# A nanobody against a Paenibacillus PARP catalytic domain

This site poses a problem of mixed chemistry. Greasy and aromatic side chains, which favor burial, lie among acidic ones, which are costly to take out of water without a polar partner. The target is a PARP catalytic domain-containing protein from Paenibacillus, and the binder is a 122-residue nanobody. All structures and binding effects here are model predictions, and experiments might show otherwise.

Target sequence: MNWYHGTSKTNKEMILKTRFHTSLGIWGDGVYFSSSRDGASLFGGSIIQAHIPAAEMKHIDFKCWEVEHPNEETWPEMVKEFNCKAIAIHYPSGEIELCVFDPDVIRQINLSVTEGG

Starting nanobody: QVQLQESGGGSVQAGGSLKLSCAASGRSFSRLIIGWFRQAPGQDREFVATINTDDITNYADSVKGRFTISRDNAKNTGYLQMNSLKPEDTAVYYCAANYARVLLRSRDAQYWGQGTQVTVSS

Here is the predicted structure of the unmutated complex.
Amino acid sequence: MNWYHGTSKTNKEMILKTRFHTSLGIWGDGVYFSSSRDGASLFGGSIIQAHIPAAEMKHIDFKCWEVEHPNEETWPEMVKEFNCKAIAIHYPSGEIELCVFDPDVIRQINLSVTEGG
Amino acid sequence: QVQLQESGGGSVQAGGSLKLSCAASGRSFSRLIIGWFRQAPGQDREFVATINTDDITNYADSVKGRFTISRDNAKNTGYLQMNSLKPEDTAVYYCAANYARVLLRSRDAQYWGQGTQVTVSS
């Protein structure tokens, strides 16, 4: 499955020269991906396509998660208890959000086409 | 669960301005991506604008330079400032939200408001 990371042109160039860096999001400190290019583009027009081994992922059904865990401020600490390298959050729309806690599992695939589009 | 309520719709002459509000209740507003969609009679619901949790904004080409999306997390409210209104902007405007990082299509939204009518007469 392909994963898409949207960022600035400058940041894409830096990531390609070095590696992904984590940033703080709703699920904690990680590298965030979308299952769709369109979703990734909301965070920047420069798209990096990546592959993350499926065995490294814990899957979360967001509908169930939201009911069981109504205080989203606790979500980073609760997902840390899975002791996994990444989480994949399945939203009702069919969109999947991936948060990678350990950037070393990310396999970059230079299959990205034109930026912005 | 999140409940959204739009306000600020109405009738205005072409060239005029309106400001729509979207009040959210239920859960933390600051962790939501907020968007506006609109639907004119006989057309599909179309994307207007989004603002994400980092305040990064995106606009449909038809509204760029005229509309501004914003949010006030302390008031749990999103806004759409609509300037230089045209008759083509006439539609029901919907506030939408989700926790996912995508809100570009109507199917991406987890939560919807009831809609507010905007009518622009020539």

Numbering runs sequentially along each chain and follows no antibody scheme. Mutations are always in the binder, and each trial builds on the baseline, the best design so far. The starting nanobody has no reliable placement on the target.

## CDR2 and the middle of CDR3

Trial 1 combines Asn58→Met, Tyr99→Met, Val102→Arg and Asp108→Gln. Against the baseline, the variant is predicted to bind more weakly. Neither design settles into a dependable pose, so contacts cannot explain the difference.

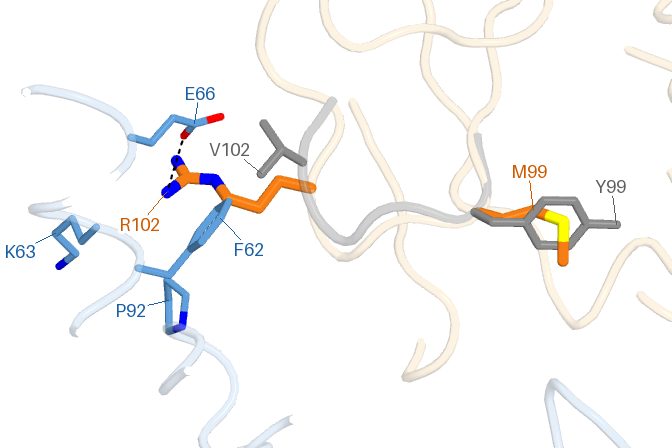
Val102→Arg and Tyr99→Met near target Phe62, Lys63, Glu66 and Pro92, with the old binder laid onto the new pose; old side chains are gray, new ones orange and target residues blue. Dashes in these pictures mark polar contacts in a single prediction; the text counts only contacts that most of the models share.

In trial 2, when Asn52→Leu goes into CDR2, predicted affinity rises. A defined pose appears, with Leu52 resting against target Leu42 and Phe43. Leucine is about the size of asparagine but has no amide to dehydrate, which probably suits this nonpolar patch. This variant becomes the baseline.

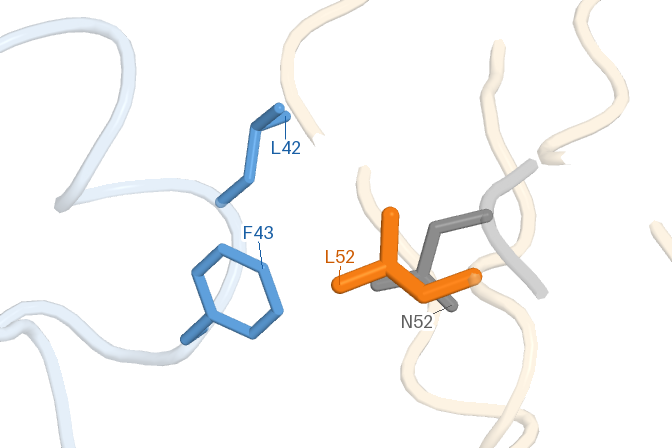
Asn52→Leu beside target Leu42 and Phe43.

Trial 3 checks Arg31→Met, Asn58→Asp, Ala100→Ile and Asp108→Asn, and the computed result is a large downgrade. In the baseline, Arg31 lies against target Ile26 and Glu73, Asn58 hydrogen-bonds to the backbone of target Leu42, Ala100 touches target Tyr91, and Asp108 grazes target Ser93. The variant's pose is uncertain, and no single mutation can be blamed.

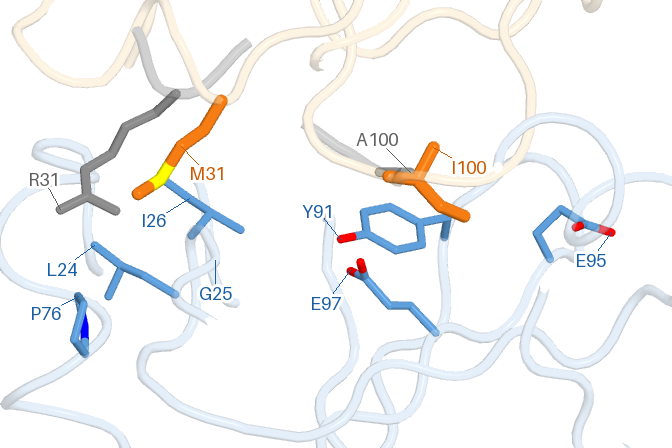
Arg31→Met and Ala100→Ile with target Leu24, Ile26, Tyr91, Glu95 and Glu97.

Once Ala100→Tyr is made in trial 4, the modelled interaction is severely undermined. Alanine's methyl group sits against target Tyr91, whereas the tyrosine variant finds no convincing pose. This version of CDR3 may be unable to accommodate a large ring.

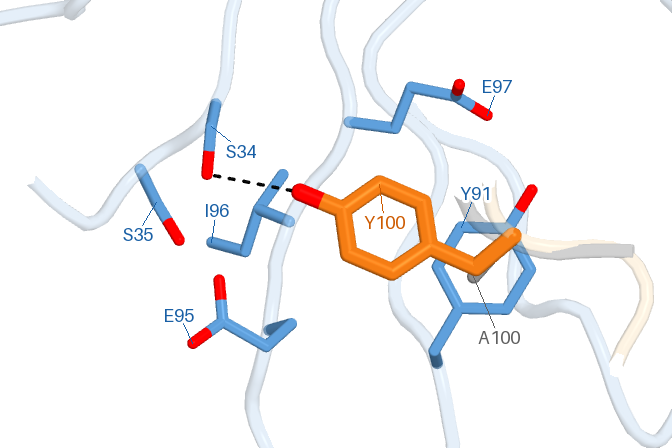
Ala100→Tyr near target Tyr91, Glu95 and Glu97.

For Asn98→Ser in trial 5, the predicted binding verdict is neutral. Neither residue makes lasting contact with the target, which fits the lack of effect. The baseline keeps Asn98.

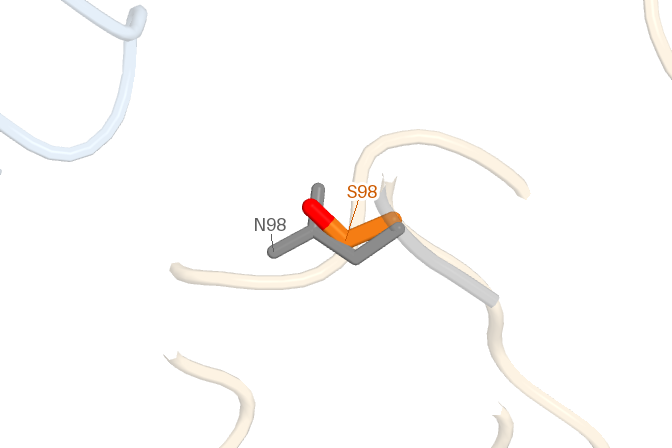
Asn98→Ser, with no target residue near enough to draw.

Upon Ala100→Trp, Val102→Ile, Leu104→Asn and Gln110→Leu in trial 6, the complex is expected to form less readily. Besides the contact at Ala100, the baseline has Val102 on target Gly39 and Glu95, Leu104 on target Asp38 and Leu42, and Gln110 on target Phe62. The variant has no trustworthy placement. Added bulk or lost hydrophobic contact could each contribute.

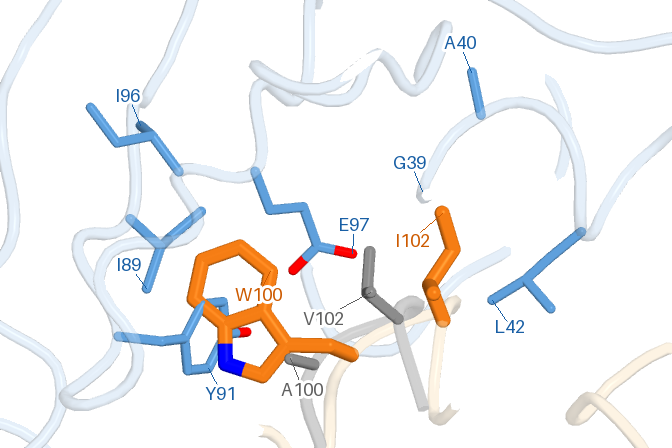
Ala100→Trp and Val102→Ile laid onto the earlier pose, near target Gly39, Leu42, Tyr91 and Glu97.

Trial 7 sets Val102→Ser against the baseline, and the variant is predicted to bind less tightly. Valine's branched side chain covers target Gly39 and Glu95, while serine leaves the pose undefined. This baseline seems to depend on valine's particular fit.

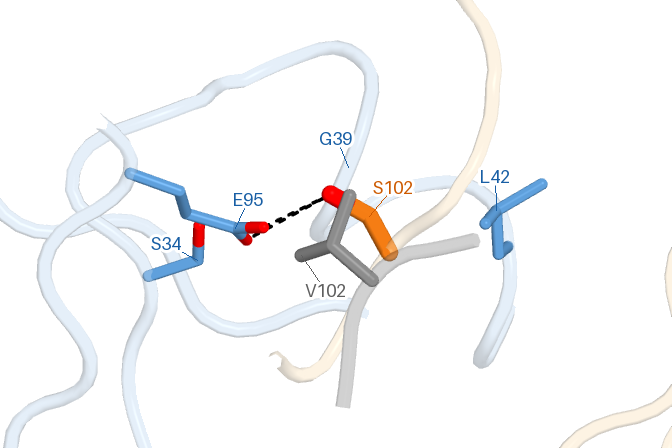
Val102→Ser with target Ser34, Gly39, Leu42 and Glu95.

With Leu52→Gly in trial 8, predicted affinity falls steeply. Glycine has no side chain to offer target Leu42 and Phe43, and the defined pose disappears. Since asparagine also gives no settled pose, the likely requirement is nonpolar bulk.

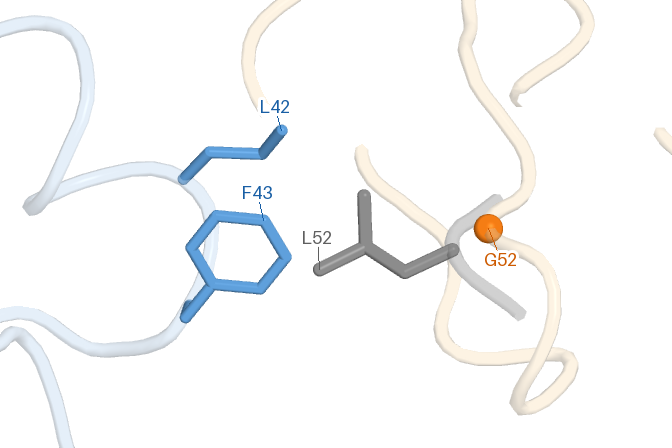
Leu52→Gly opposite target Leu42 and Phe43.

Trial 9 checks Arg27→Lys, Ile56→Met, Val102→Ile and Asp108→Glu, which look like a major downgrade in the model. Apart from Val102, these positions only skim the target: Arg27 at its Asn71 and Glu72, Ile56 at its Leu42 and Phe43, and Asp108 at its Ser93. Every swap is conservative, yet the pose becomes unreliable, and the contacts do not identify a cause.

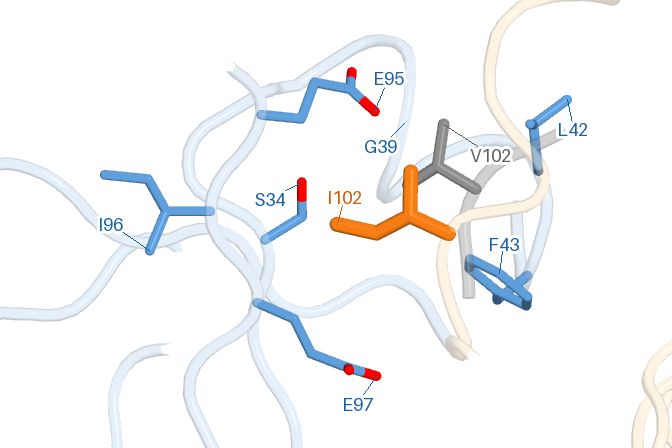
Val102→Ile among target Gly39, Leu42, Phe43 and Glu95.

## The flanks of CDR3

Once Tyr99→Ser is made in trial 10, the predicted interaction is badly weakened. Tyr99 nestles among target Ile26, Phe62, Glu72 and Trp75 and hydrogen-bonds to that glutamate. Serine keeps a hydroxyl but lacks the ring's area and reach, which plausibly explains why no stable placement remains.

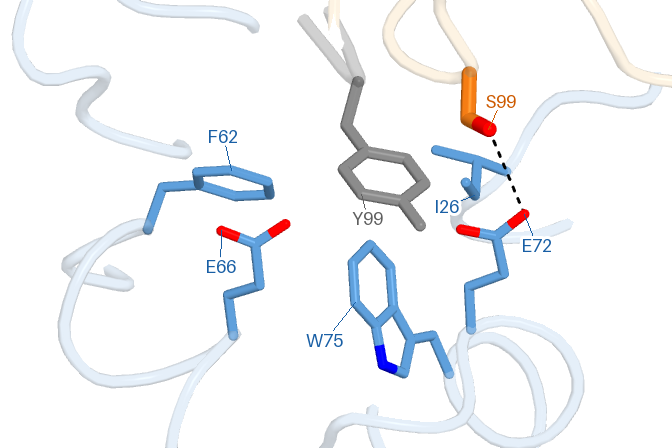
Tyr99→Ser with target Ile26, Phe62, Glu72 and Trp75.

For Tyr111→Asn in trial 11, the computed verdict is unfavorable. Tyr111 donates a hydrogen bond to target Glu66, and the variant has no clear pose. Asparagine can also donate, but is probably too short to reach.

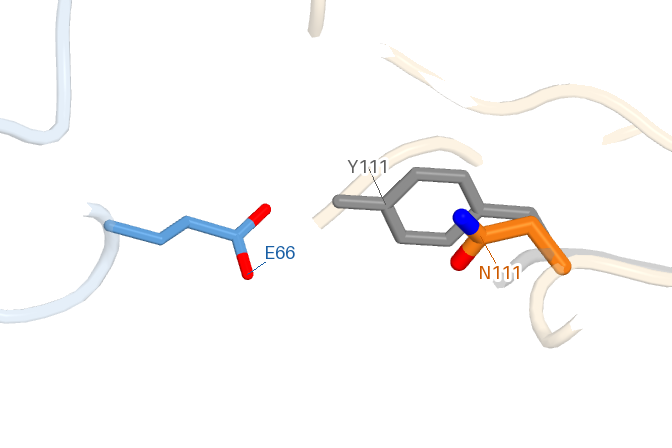
Tyr111→Asn laid onto the earlier pose, near target Glu66.

Upon Asp108→Ile in trial 12, the modelled complex forms far less readily. Asp108 only brushes target Ser93, so its contacts hardly account for the loss of a defined pose. The aspartate may instead help shape CDR3.

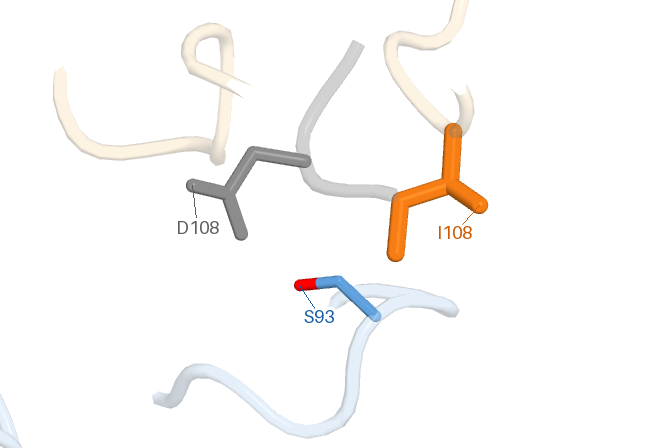
Asp108→Ile laid onto the earlier pose, near target Ser93.

## The Tyr91 surface and the CDR1 edge

Trial 13 combines Asp54→Asn, Ala100→Tyr, Val102→Ser and Gln110→Leu. Compared with the baseline, the variant is predicted to bind much more tightly. Where alanine touched only target Tyr91, Tyr100 also lies along target Glu95 and Glu97 and hydrogen-bonds to target Ser93. Ser102 meets target Leu42, leaving valine's contacts with target Gly39 and Glu95 behind. Leu110 keeps the contact with target Phe62 and adds target Tyr91 and Pro92, a good match for a nonpolar side chain. Asn54 just reaches target Phe43, where aspartate had no steady contact.

Elsewhere, Gln1 gains a backbone hydrogen bond to target Pro70, Arg27 picks up target Glu73, and Arg31 trades that glutamate for target Leu24. Ser28 loses a hydrogen bond to target Glu73, and Asn58 its packing against target Leu42.

Ala100→Tyr and Val102→Ser each lower predicted binding alone, so context matters. The smaller serine may make room for tyrosine beside target Glu95, although the other two mutations could also be responsible. All four carry forward into the new baseline.

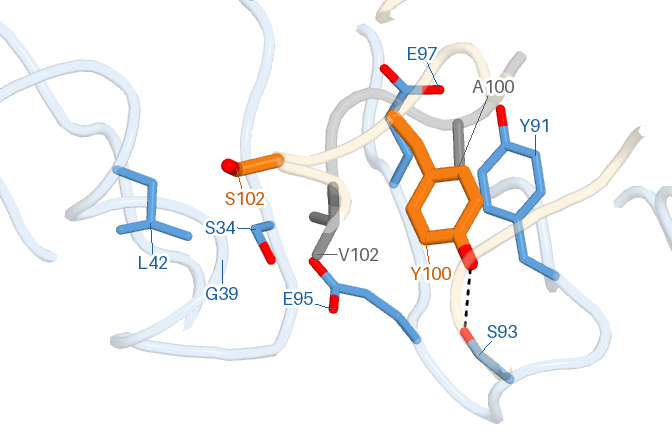
Ala100→Tyr and Val102→Ser with target Leu42, Tyr91, Ser93, Glu95 and Glu97.

When trial 14 introduces Ser28→Thr, Arg31→Asn, Ser102→Ala and Arg107→Ala, predicted affinity falls. Thr28 keeps serine's hydrogen bonds to target Glu72 but loses the packing. Asn31 reaches only target Ile26, whereas arginine also covers target Leu24 and Gly25. Positions 102 and 107 keep their contacts.

Arg27 leaves target Glu73, gaining a salt bridge to target Glu66 and contacts with target Pro70 and Glu72, while Gln1 loses its backbone hydrogen bond. Reduced packing by CDR1 may outweigh the gains, but no mutation is isolated.

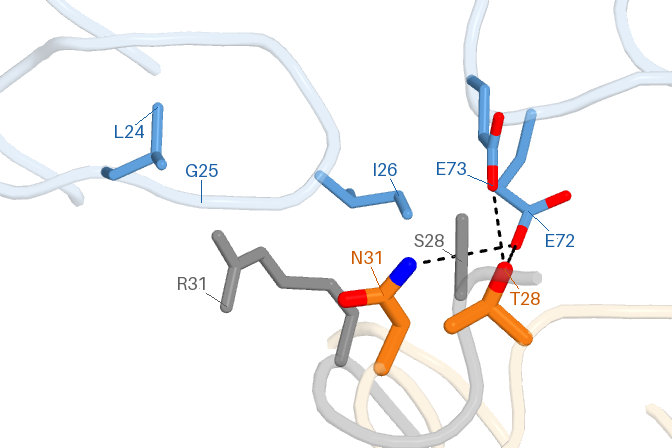
Ser28→Thr and Arg31→Asn near target Leu24, Gly25, Ile26 and Glu72.

Trial 15 checks Tyr100→Phe, a large downgrade in predicted binding. The ring still lies on target Tyr91, Glu95 and Glu97, but the hydrogen bond to target Ser93 is gone. Only the hydroxyl differs, suggesting that it matters greatly in these polar surroundings.

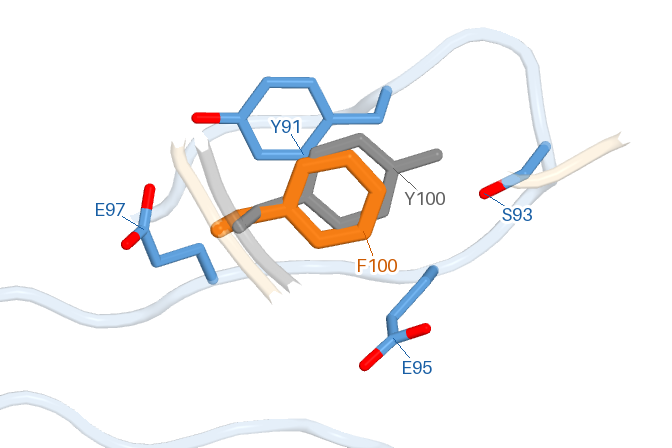
Tyr100→Phe with target Tyr91, Ser93, Glu95 and Glu97.

Once Tyr100→Trp is made in trial 16, the computed interaction is sharply undermined. Tryptophan covers the same target residues as tyrosine but makes no hydrogen bond to target Ser93. A larger ring apparently cannot replace a well-placed hydroxyl.

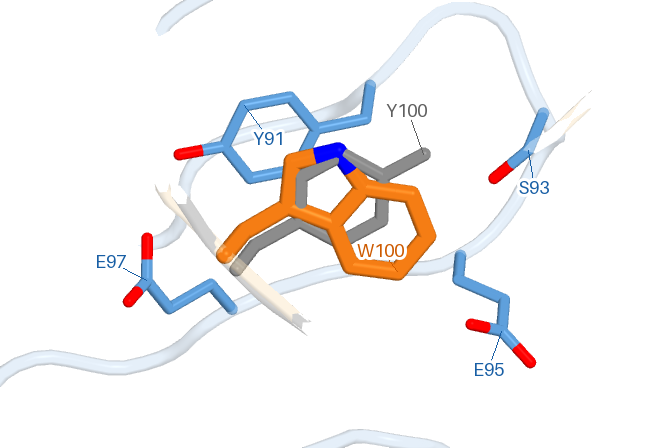
Tyr100→Trp with target Tyr91, Ser93, Glu95 and Glu97.

For Ile56→Gln, Arg101→Glu, Leu104→Gln and Tyr111→Asp in trial 17, the predicted verdict is strongly unfavorable. In the baseline, Arg101 rests on target Gly39 and forms a salt bridge with target Glu95, while Tyr111 hydrogen-bonds to target Glu66. Both become acids, so repulsion is a likely reason the pose turns uncertain. Making Leu104 and the more peripheral Ile56 polar beside target Leu42 may add to the cost.

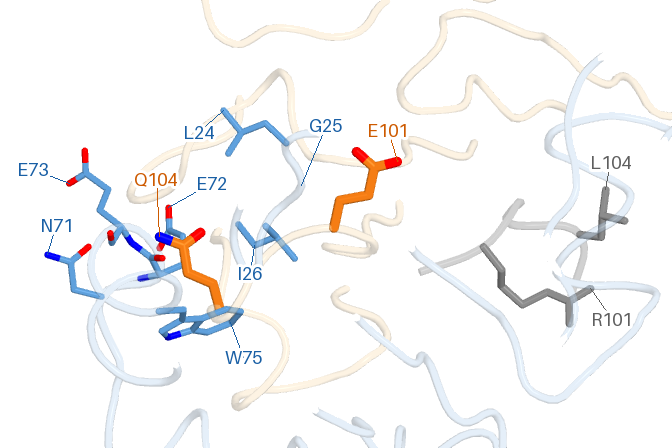
Arg101→Glu and Leu104→Gln laid onto the earlier pose, with target Leu24, Ile26, Glu72, Glu73 and Trp75.

Upon Arg31→Phe in trial 18, the complex is expected to form about as readily. Phenylalanine covers target Leu24, Gly25 and Ile26 just as arginine does, and Ile56 now leans on target Phe43. Coverage seems to matter more than charge here. The baseline keeps Arg31.

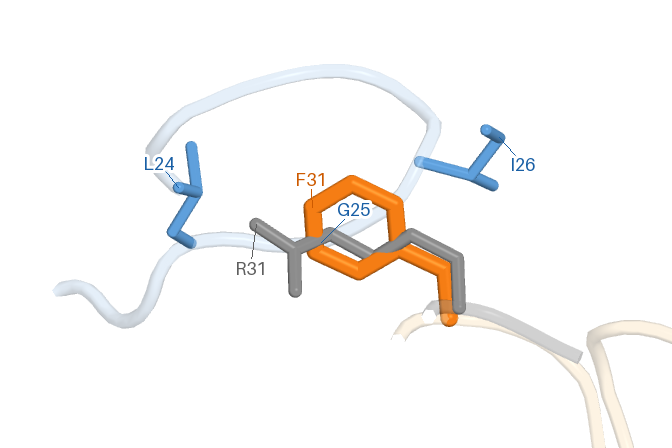
Arg31→Phe against target Leu24, Gly25 and Ile26.

## The whole interface

The best design comes from trial 13 and carries Asn52→Leu, Asp54→Asn, Ala100→Tyr, Val102→Ser and Gln110→Leu. It has a confidently modelled interface and is predicted to bind far better than the starting nanobody.

Final nanobody: QVQLQESGGGSVQAGGSLKLSCAASGRSFSRLIIGWFRQAPGQDREFVATILTNDITNYADSVKGRFTISRDNAKNTGYLQMNSLKPEDTAVYYCAANYYRSLLRSRDALYWGQGTQVTVSS

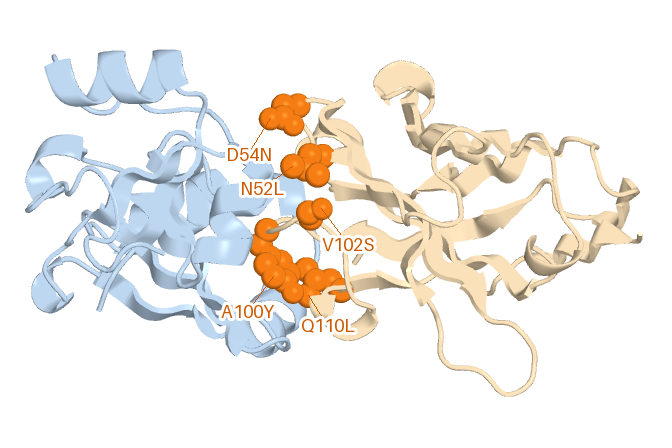
The final complex, with the target pale blue, the binder pale orange and side chains that differ from the start as orange spheres.

The predictions favor an interface led by CDR3 and supported by nonpolar contacts from the other loops. Target Phe43 suits hydrophobic partners such as Leu52 and Ile33, and target Leu42 takes Leu104. Tyr99 supplies a ring for target Ile26, Phe62 and Trp75, while Leu110 covers target Phe62, Tyr91 and Pro92. Position 100 favors tyrosine, whose hydroxyl reaches target Ser93, but only alongside its companion mutations, which include a small residue at 102.

The target's acids pair with cations and hydrogen-bond donors: Arg101 with its Glu95, Tyr111 with its Glu66, and Ser28 with its Glu72. Position 31 accepts either arginine or phenylalanine over target Leu24 to Ile26.

The predictions argue against shrinking Leu52, Tyr99 or Tyr111, replacing Tyr100 with another aromatic, or putting isoleucine at the lightly contacting position 108. Acids facing the target's glutamates are probably also best avoided.